Ranking minibinder mutants against VacJ

The target was a protein from Pseudomonadota listed as VacJ, possibly a single domain of it. Its binding site combined helices and loops, with leucines and a tryptophan lying among acidic and other polar residues.

Target sequence: MPSENPCSDGIPFCRNGQSETTDWAIISFLRIPRDSKGKTMYEVNRSVFVLIPLEPFWNWLQTLPGNHLDGLTLEDIQADANSYLVRPCETADEVWDEIEARFEDIFAAELADWCEDEREWPALDADIFNEWFDIQLSTVITDLEHEPLAREAFQPINLN

Starting minibinder, 92 residues: SATPADKIRRALAEKREAHEDDGGRPAVRVVRIGRHTVRIEVSERRGFRRAVVTVEAPDGRYRSFSKRDRADNPVLVIKVLMLTLRALAALA

Backbone model:
Amino acid sequence: MPSENPCSDGIPFCRNGQSETTDWAIISFLRIPRDSKGKTMYEVNRSVFVLIPLEPFWNWLQTLPGNHLDGLTLEDIQADANSYLVRPCETADEVWDEIEARFEDIFAAELADWCEDEREWPALDADIFNEWFDIQLSTVITDLEHEPLAREAFQPINLN
Amino acid sequence: SATPADKIRRALAEKREAHEDDGGRPAVRVVRIGRHTVRIEVSERRGFRRAVVTVEAPDGRYRSFSKRDRADNPVLVIKVLMLTLRALAALA
């Protein structure tokens, strides 16, 4: 059992900038009128974890009927692993709480990336989830871009 | 004769002259697999590639999905290929 998350009795991340809305507005308002494209960094009201697939996930992929994995390796799947945003957290334990609350949806999202037929999926159990993925997390995200974050919903397009 | 996988992989790999500021207008490619139609819409913007795929049977049943990843990620093509082939099988 590697790593204990560092213990902290920390309060939610929202406290990290007073009111995130207030701090954000103050920073933006105080910008001097000149080329600020390379000078401003932004705090994001989110924490992040990366879900790194391990050998059991790779073995499952190889069992799928009609797979076309020739030329790929486990390292290829791990190299650009998916990142997930959660509410702002002050501690790693809080990020783990968010993962534990949603792991079925997270697991399903990873499986659906490769196969939407749920009959092919393993049971969405915590023990299996913990064996199939490694998790790397960070409580603070710094946005280096000037343009605000944008989101796009994942929905199928019906052309019928 | 090319297999369905070869045809789909080729359609995903086709390049059009890309412009950095083309506004992300999708390139549309249509592939026939037997009596089924696979419509692949590919767009790229800021180093990301999005593929929207619709698989339609001759009777009008269809499945559609989209995937987005970094434009240089070889895994994207494989994911889309596998999902498309499974949609074809489901609509057979």
């Amino acid at each position: 059992m590697p790593s204990e998350n560092p213990c902290s009795d920390g309060i939610p991340f929202c406290r990290n900038g007073q009111s995130e809305t207030t701090d954000w507005a103050i920073i933006s308002f105080l910008r001097i009128p000149r080329d600020s494209k390379g000078k401003t960094m932004y705090e994001v009201n989110r924490s992040v974890f990366v879900l790194i697939p391990l050998e059991p996930f790779w073995n499952w992929l190889q069992t799928l009927p009609g797979n076309h994995l020739d030329g790929l390796t486990l390292e290829d799947i791990q190299a650009d692993a998916n990142s997930y945003l959660v509410r702002p957290c002050e501690t790693a334990d809080e990020v783990w709480d968010e993962i534990e609350a949603r792991f079925e949806d997270i697991f399903a999202a990873e499986l659906a990336d490769w196969c939407e037929d749920e009959r092919e999926w393993p049971a969405l159990d915590a023990d299996i989830f913990n064996e199939w993925f490694d998790i790397q997390l960070s409580t603070v995200i710094t946005d280096l871009e000037h343009e605000p974050l944008a989101r796009e919903a994942f929905q199928p397009i019906n052309l019928n | 004769s090319a297999t369905p996988a070869d045809k789909i992989r080729r359609a995903l790999a086709e390049k059009r002259e890309a412009h950095e500021d083309d506004g992300g207008r999708p390139a549309v490619r249509v592939v026939r697999i037997g009596r089924h139609t696979v419509r692949i819409e590919v767009s790229e913007r800021r180093g990301f590639r999005r593929a929207v795929v619709t698989v339609e049977a001759p009777d009008g049943r269809y499945r559609s999905f989209s995937k987005r990843d970094r434009a240089d990620n070889p895994v994207l093509v494989i994911k889309v290929l596998m999902l498309t082939l499974r949609a074809l099988a489901a609509l057979a």

Every structure and outcome here was computed, so better and worse refer to predictions and not to measured affinities. Each mutant was made from the incumbent, meaning the best design so far, and compared with it.

Let's talk about lysine 79 to tyrosine, in the binder's second helix. It was predicted to hurt binding badly. Lys79 had rested against target Asp113 and Trp114 and formed a salt bridge with the aspartate, whereas the mutant could not be placed reliably on the target. A rigid, uncharged ring was probably a poor substitute for a flexible chain with a positive tip.

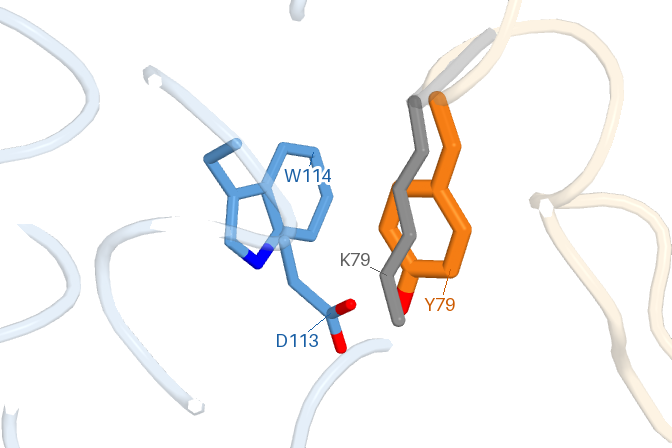
Lysine 79 to tyrosine, overlaid on the earlier pose, with the old side chain gray, the new one orange and target Asp113 and Trp114 blue. Dashes in these pictures mark polar contacts in a single prediction; the text goes by what most predictions agree on, which may be fewer bonds.

According to the prediction, the arginine 86 to leucine mutant, in the same helix, bound worse than the incumbent. Arg86 had touched target Cys115 and paired with Asp117. With leucine the binding geometry became uncertain, perhaps because a pure hydrocarbon offered this spot no polar interaction.

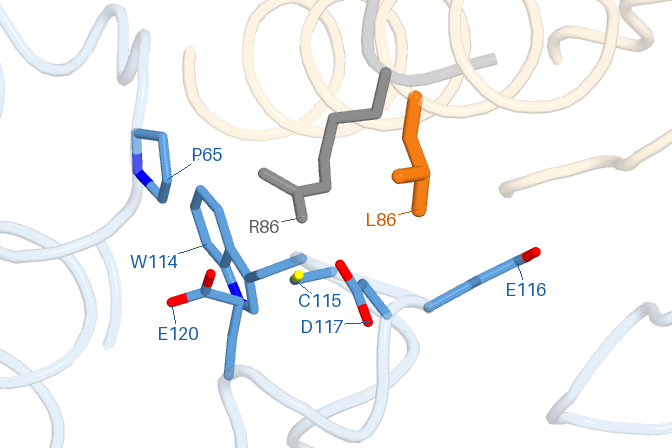
Arginine 86 to leucine, near target Cys115 and Asp117.

It seemed that tyrosine 62 to glutamate, in the fourth strand, was inconsequential for predicted binding. Tyr62 had hydrogen bonded to target Asn158 and lain against Asn160. Glutamate made no lasting contact, so those interactions appeared dispensable in this design.

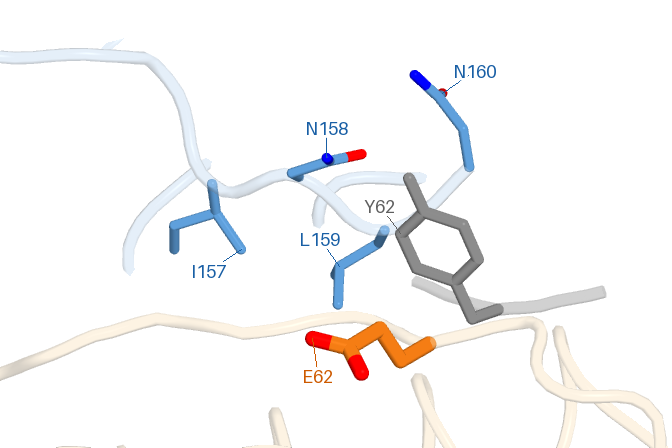
Tyrosine 62 to glutamate, near target Asn158 and Asn160.

The arginine 86 to glutamine mutant was set against the incumbent, and its computed binding was far superior. Glutamine gave up the salt bridge to target Asp117, but hydrogen bonded to the backbone of Pro65 and Trp114 and nestled against Pro65 and Cys115. Its amide, both a donor and an acceptor, probably suited the exposed backbone. Elsewhere, binder Ala5, Arg45 and Phe48 reached target His68, Glu152 and Ala150 respectively, and binder Asp69 no longer sat close to the like charge of target Asp80. This mutant became the incumbent.

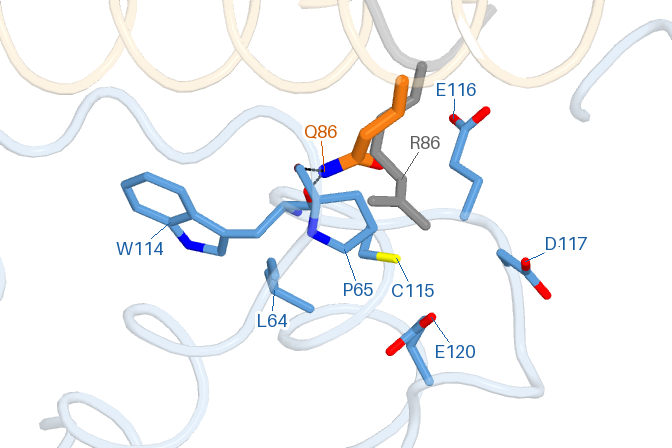
Arginine 86 to glutamine, among target Pro65, Trp114, Cys115 and Asp117.

Summary for tyrosine 62 to threonine with arginine 63 to glutamate, both in the fourth strand: a predicted setback. In this incumbent Tyr62 had shared a backbone hydrogen bond with target Asn160, and Arg63 had touched target Leu159. Thr62 lost contact, Glu63 put a negative charge near target Glu116, and hydrogen bonds from binder Gly60 and Ser64 disappeared, as did the Arg45 salt bridge. Either mutation could have contributed.

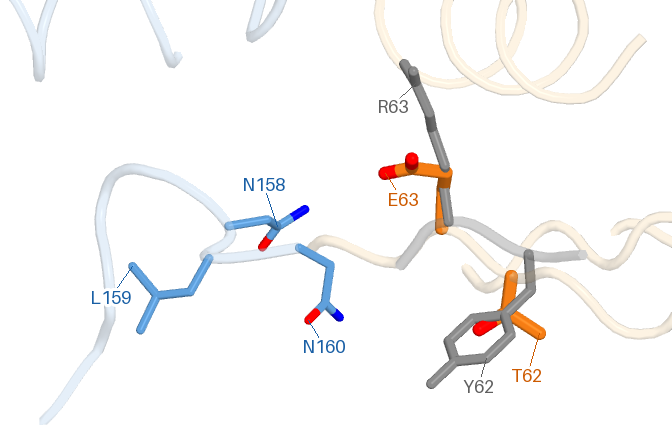
Tyrosine 62 to threonine and arginine 63 to glutamate, beside target Asn158, Leu159 and Asn160.

Now take isoleucine 78 to tyrosine with glutamine 86 to methionine, both in the second helix. The pair hurt modelled binding severely. Where Ile78 had touched target Leu72, tyrosine also reached Leu69, Asp70 and Trp114, hydrogen bonding to the Asp70 backbone. Met86 stayed against target Cys115 but lost glutamine's hydrogen bonds. That loss was a plausible cause, though the bulky tyrosine could not be excluded.

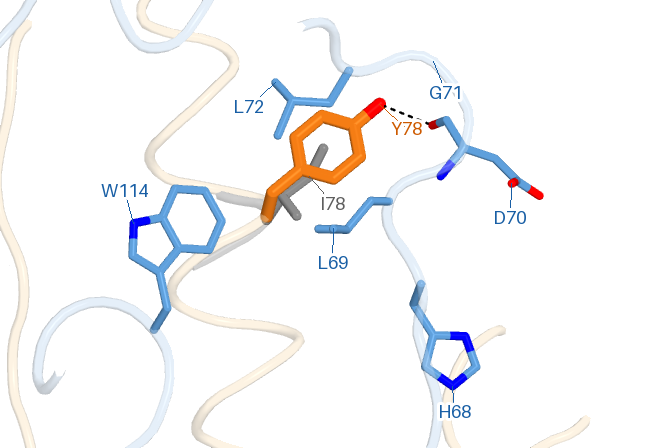
Isoleucine 78 to tyrosine, among target Leu69, Asp70, Leu72 and Trp114.

According to the prediction, tyrosine 62 to threonine alone bound worse than the incumbent. The contact with target Asn160 went again, along with those of binder Arg45, Gly60 and Arg63. Threonine was therefore enough for a setback without Glu63, possibly because tyrosine helped hold the strand against the target's tail in this background.

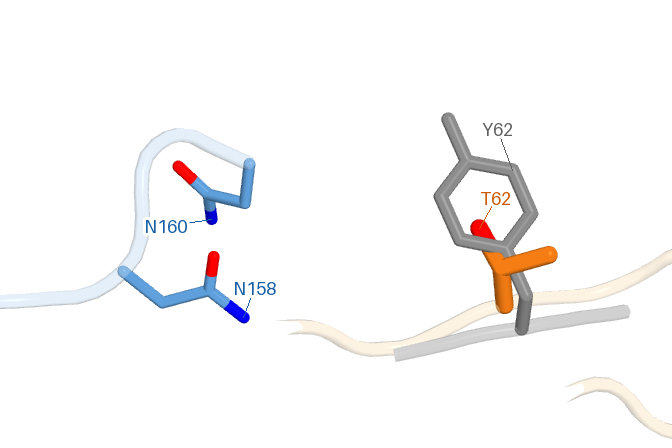
Tyrosine 62 to threonine, near target Asn158 and Asn160.

It seemed that lysine 15 to alanine with isoleucine 78 to alanine was favorable to predicted binding. Position 15, in the first helix, made no stable target contact before or after. Position 78 exchanged target Leu72 for Trp114, and binder Val75 also left Leu72. A small side chain may have let the second helix settle against the tryptophan, but neither mutation was tested alone. Both joined Gln86 in the new incumbent.

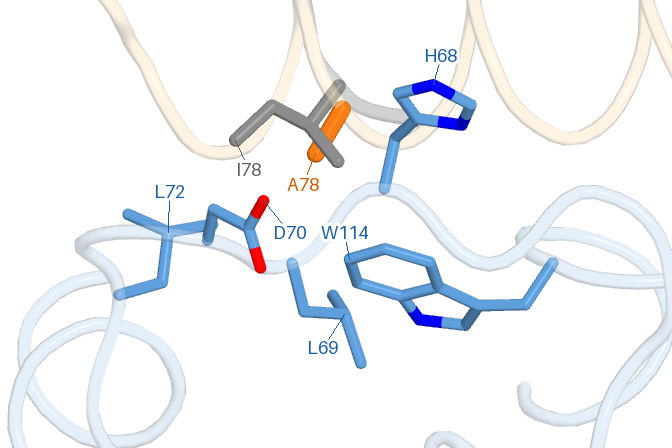
Isoleucine 78 to alanine, near target Leu69, Leu72 and Trp114.

A mutant combining tyrosine 62 to threonine and leucine 85 to glutamate was set against this incumbent, and its computed binding was indistinguishable. Tyr62 had contacted target Asn158 and Asn160, while threonine only grazed the latter. In the second helix, Leu85 had lain against target Gly66 and His68, and glutamate kept the histidine contact and hydrogen bonded to it. The exchange brought no net advantage.

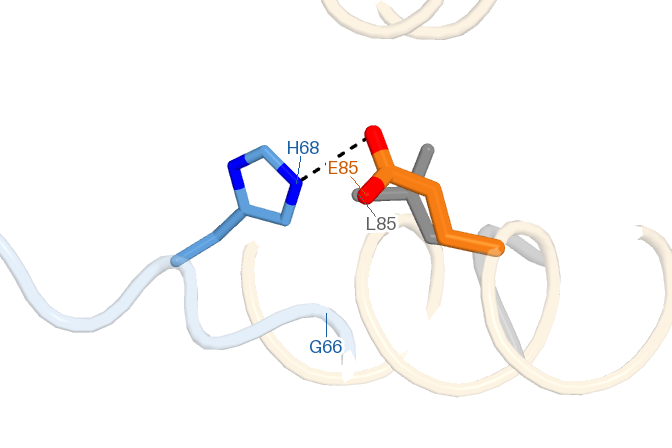
Leucine 85 to glutamate, beside target Gly66 and His68.

Summary for tyrosine 62 to threonine alone in this incumbent: a neutral change in the prediction. The contacts with target Asn158 and Asn160 vanished at no evident cost, although the same mutation had hurt earlier. This incumbent already lacked the Tyr62 backbone hydrogen bond, so there may have been less to lose.

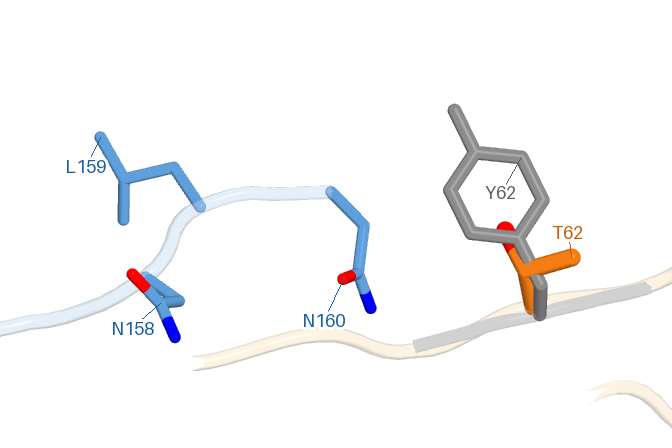
Tyrosine 62 to threonine, beside target Asn158, Leu159 and Asn160.

Let's turn to arginine 9 to tyrosine, in the first helix. It left predicted binding about the same. Arg9 had only brushed target His68 and tyrosine found no consistent partner, as might be expected at the fringe of an interface.

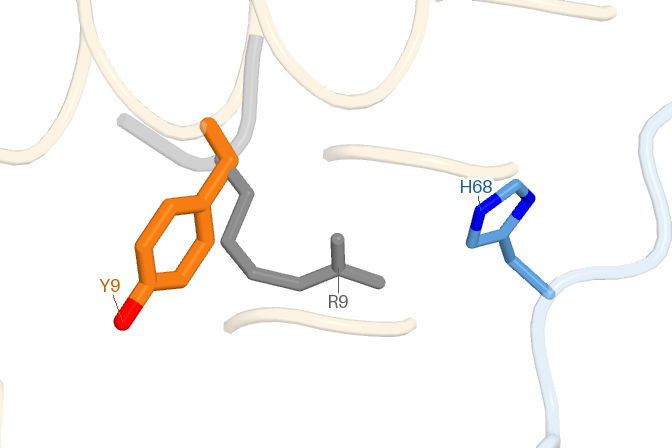
Arginine 9 to tyrosine, with target His68.

According to the prediction, the methionine 82 to phenylalanine mutant bound no differently from the incumbent. From the second helix, Met82 had reached in among target Leu64, Asn67, His68, Leu69 and Trp114. Phenylalanine kept these neighbors and added Leu61. This largely hydrophobic patch apparently accepted either large nonpolar side chain, and methionine stayed.

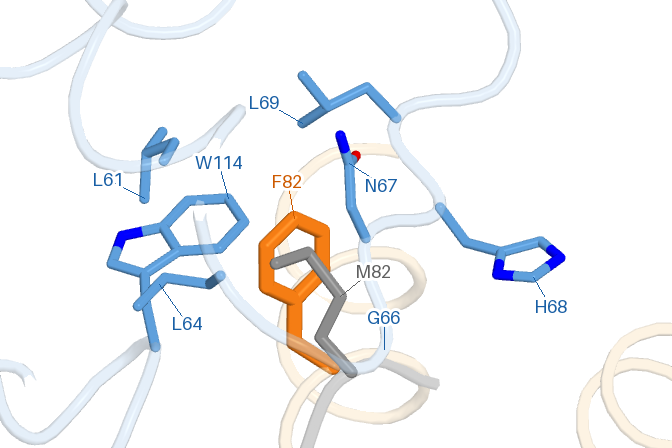
Methionine 82 to phenylalanine, among target Leu61, Leu64, Leu69 and Trp114.

It seemed that alanine 5 to glutamine, in the first helix, was inconsequential for modelled binding. Both residues touched target His68, and the longer side chain gained no new partner.

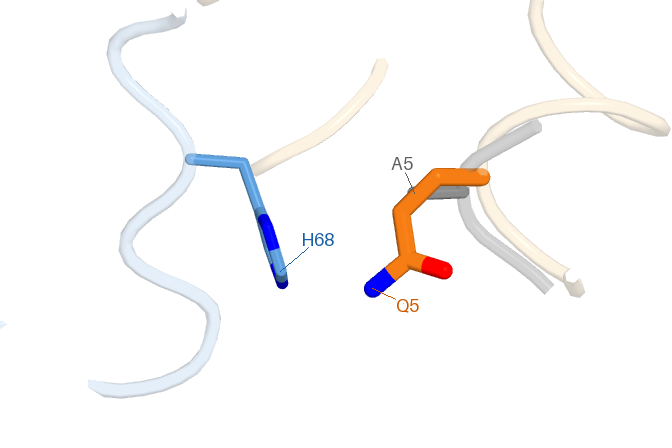
Alanine 5 to glutamine, beside target His68.

The mutant with phenylalanine 48 to glutamine and tyrosine 62 to glutamate was set against the incumbent, and its predicted binding was indistinguishable. Phe48, in the third strand, had leaned on target Ala150 and Glu152, and Tyr62 on target Asn158 and Asn160. Neither replacement held on to the target, suggesting that neither ring was essential here.

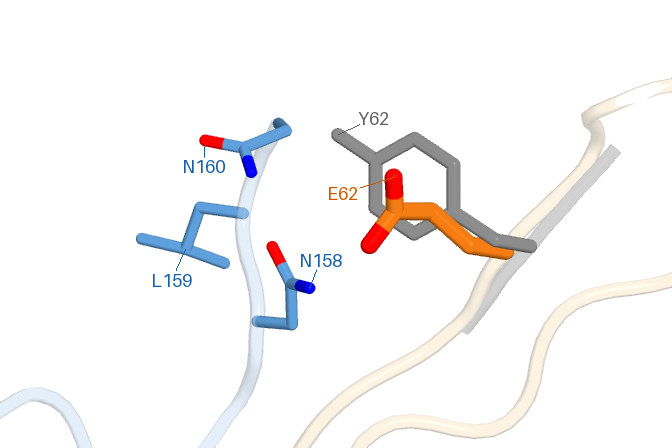
Tyrosine 62 to glutamate, beside target Asn158, Leu159 and Asn160.

Summary for leucine 85 to histidine: a neutral change in computed binding. The side chain kept target Gly66 and traded His68 for Pro65, while binder Ala5, Phe48 and Lys67 lost some packing. Position 85 appeared able to meet this target loop in several ways.

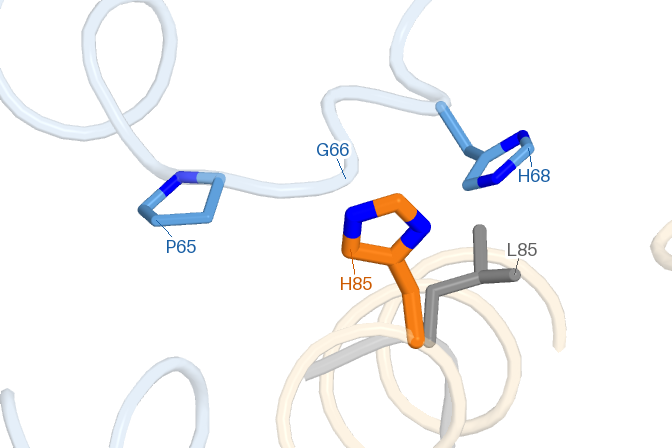
Leucine 85 to histidine, near target Pro65, Gly66 and His68.

Let's talk about phenylalanine 48 to isoleucine. It was predicted to help binding. Isoleucine kept the contact with target Glu152 and gave up Ala150, while binder Arg45 came to lie against Glu152 and binder Arg46 against both. The smaller, branched side chain, well suited to a strand, may have made room for the arginines near the acidic residue. Size alone was an unlikely explanation, since glutamine here, tested alongside Glu62, had brought no gain. Ile48 was kept.

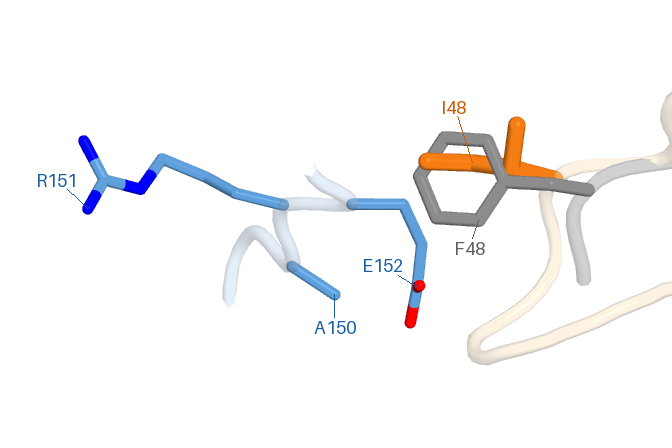
Phenylalanine 48 to isoleucine, near target Ala150, Arg151 and Glu152.

The best design overall carried lysine 15 to alanine, phenylalanine 48 to isoleucine, isoleucine 78 to alanine and arginine 86 to glutamine. Its predicted binding was far better than that of the start, and its interface was modelled with confidence.

Final sequence: SATPADKIRRALAEAREAHEDDGGRPAVRVVRIGRHTVRIEVSERRGIRRAVVTVEAPDGRYRSFSKRDRADNPVLVAKVLMLTLQALAALA

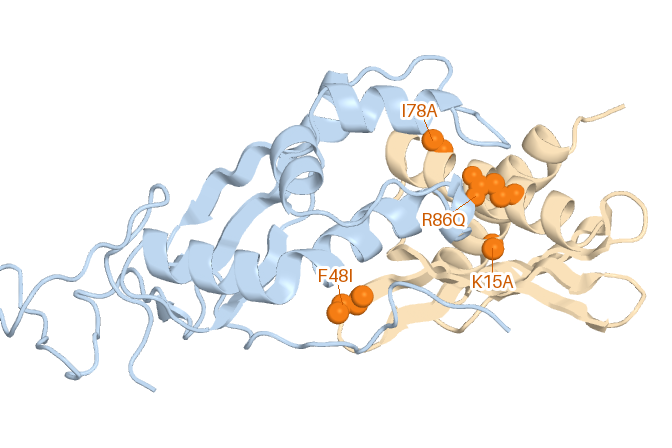
The final complex, with the target pale blue, the binder pale orange and the side chains that differ from the start as orange spheres.

The predictions favored an interface carried by the binder's second helix, with nonpolar Val75, Ala78, Met82 and Leu83 gathered around target Trp114. Position 79 did well with lysine paired to target Asp113, position 82 took methionine or phenylalanine, and position 86 did best with a glutamine amide bonded to the target backbone. Alanine was favored at 78, though only tested together with Ala15. Around this core, the best model placed binder Ile48, Arg45 and Arg46 against target Glu152, binder Lys67 against target Asp113, and binder Arg70 and Asn73 against target Asp80.

Binder positions 5, 9 and 85 tolerated the substitutions tried, while tyrosine was the safer choice at 62 because threonine's effect depended on the background. The predictions argued against tyrosine at 79, leucine at 86, Thr62 combined with Glu63, and Tyr78 combined with Met86, all of which gave up a salt bridge or hydrogen bonds to the target.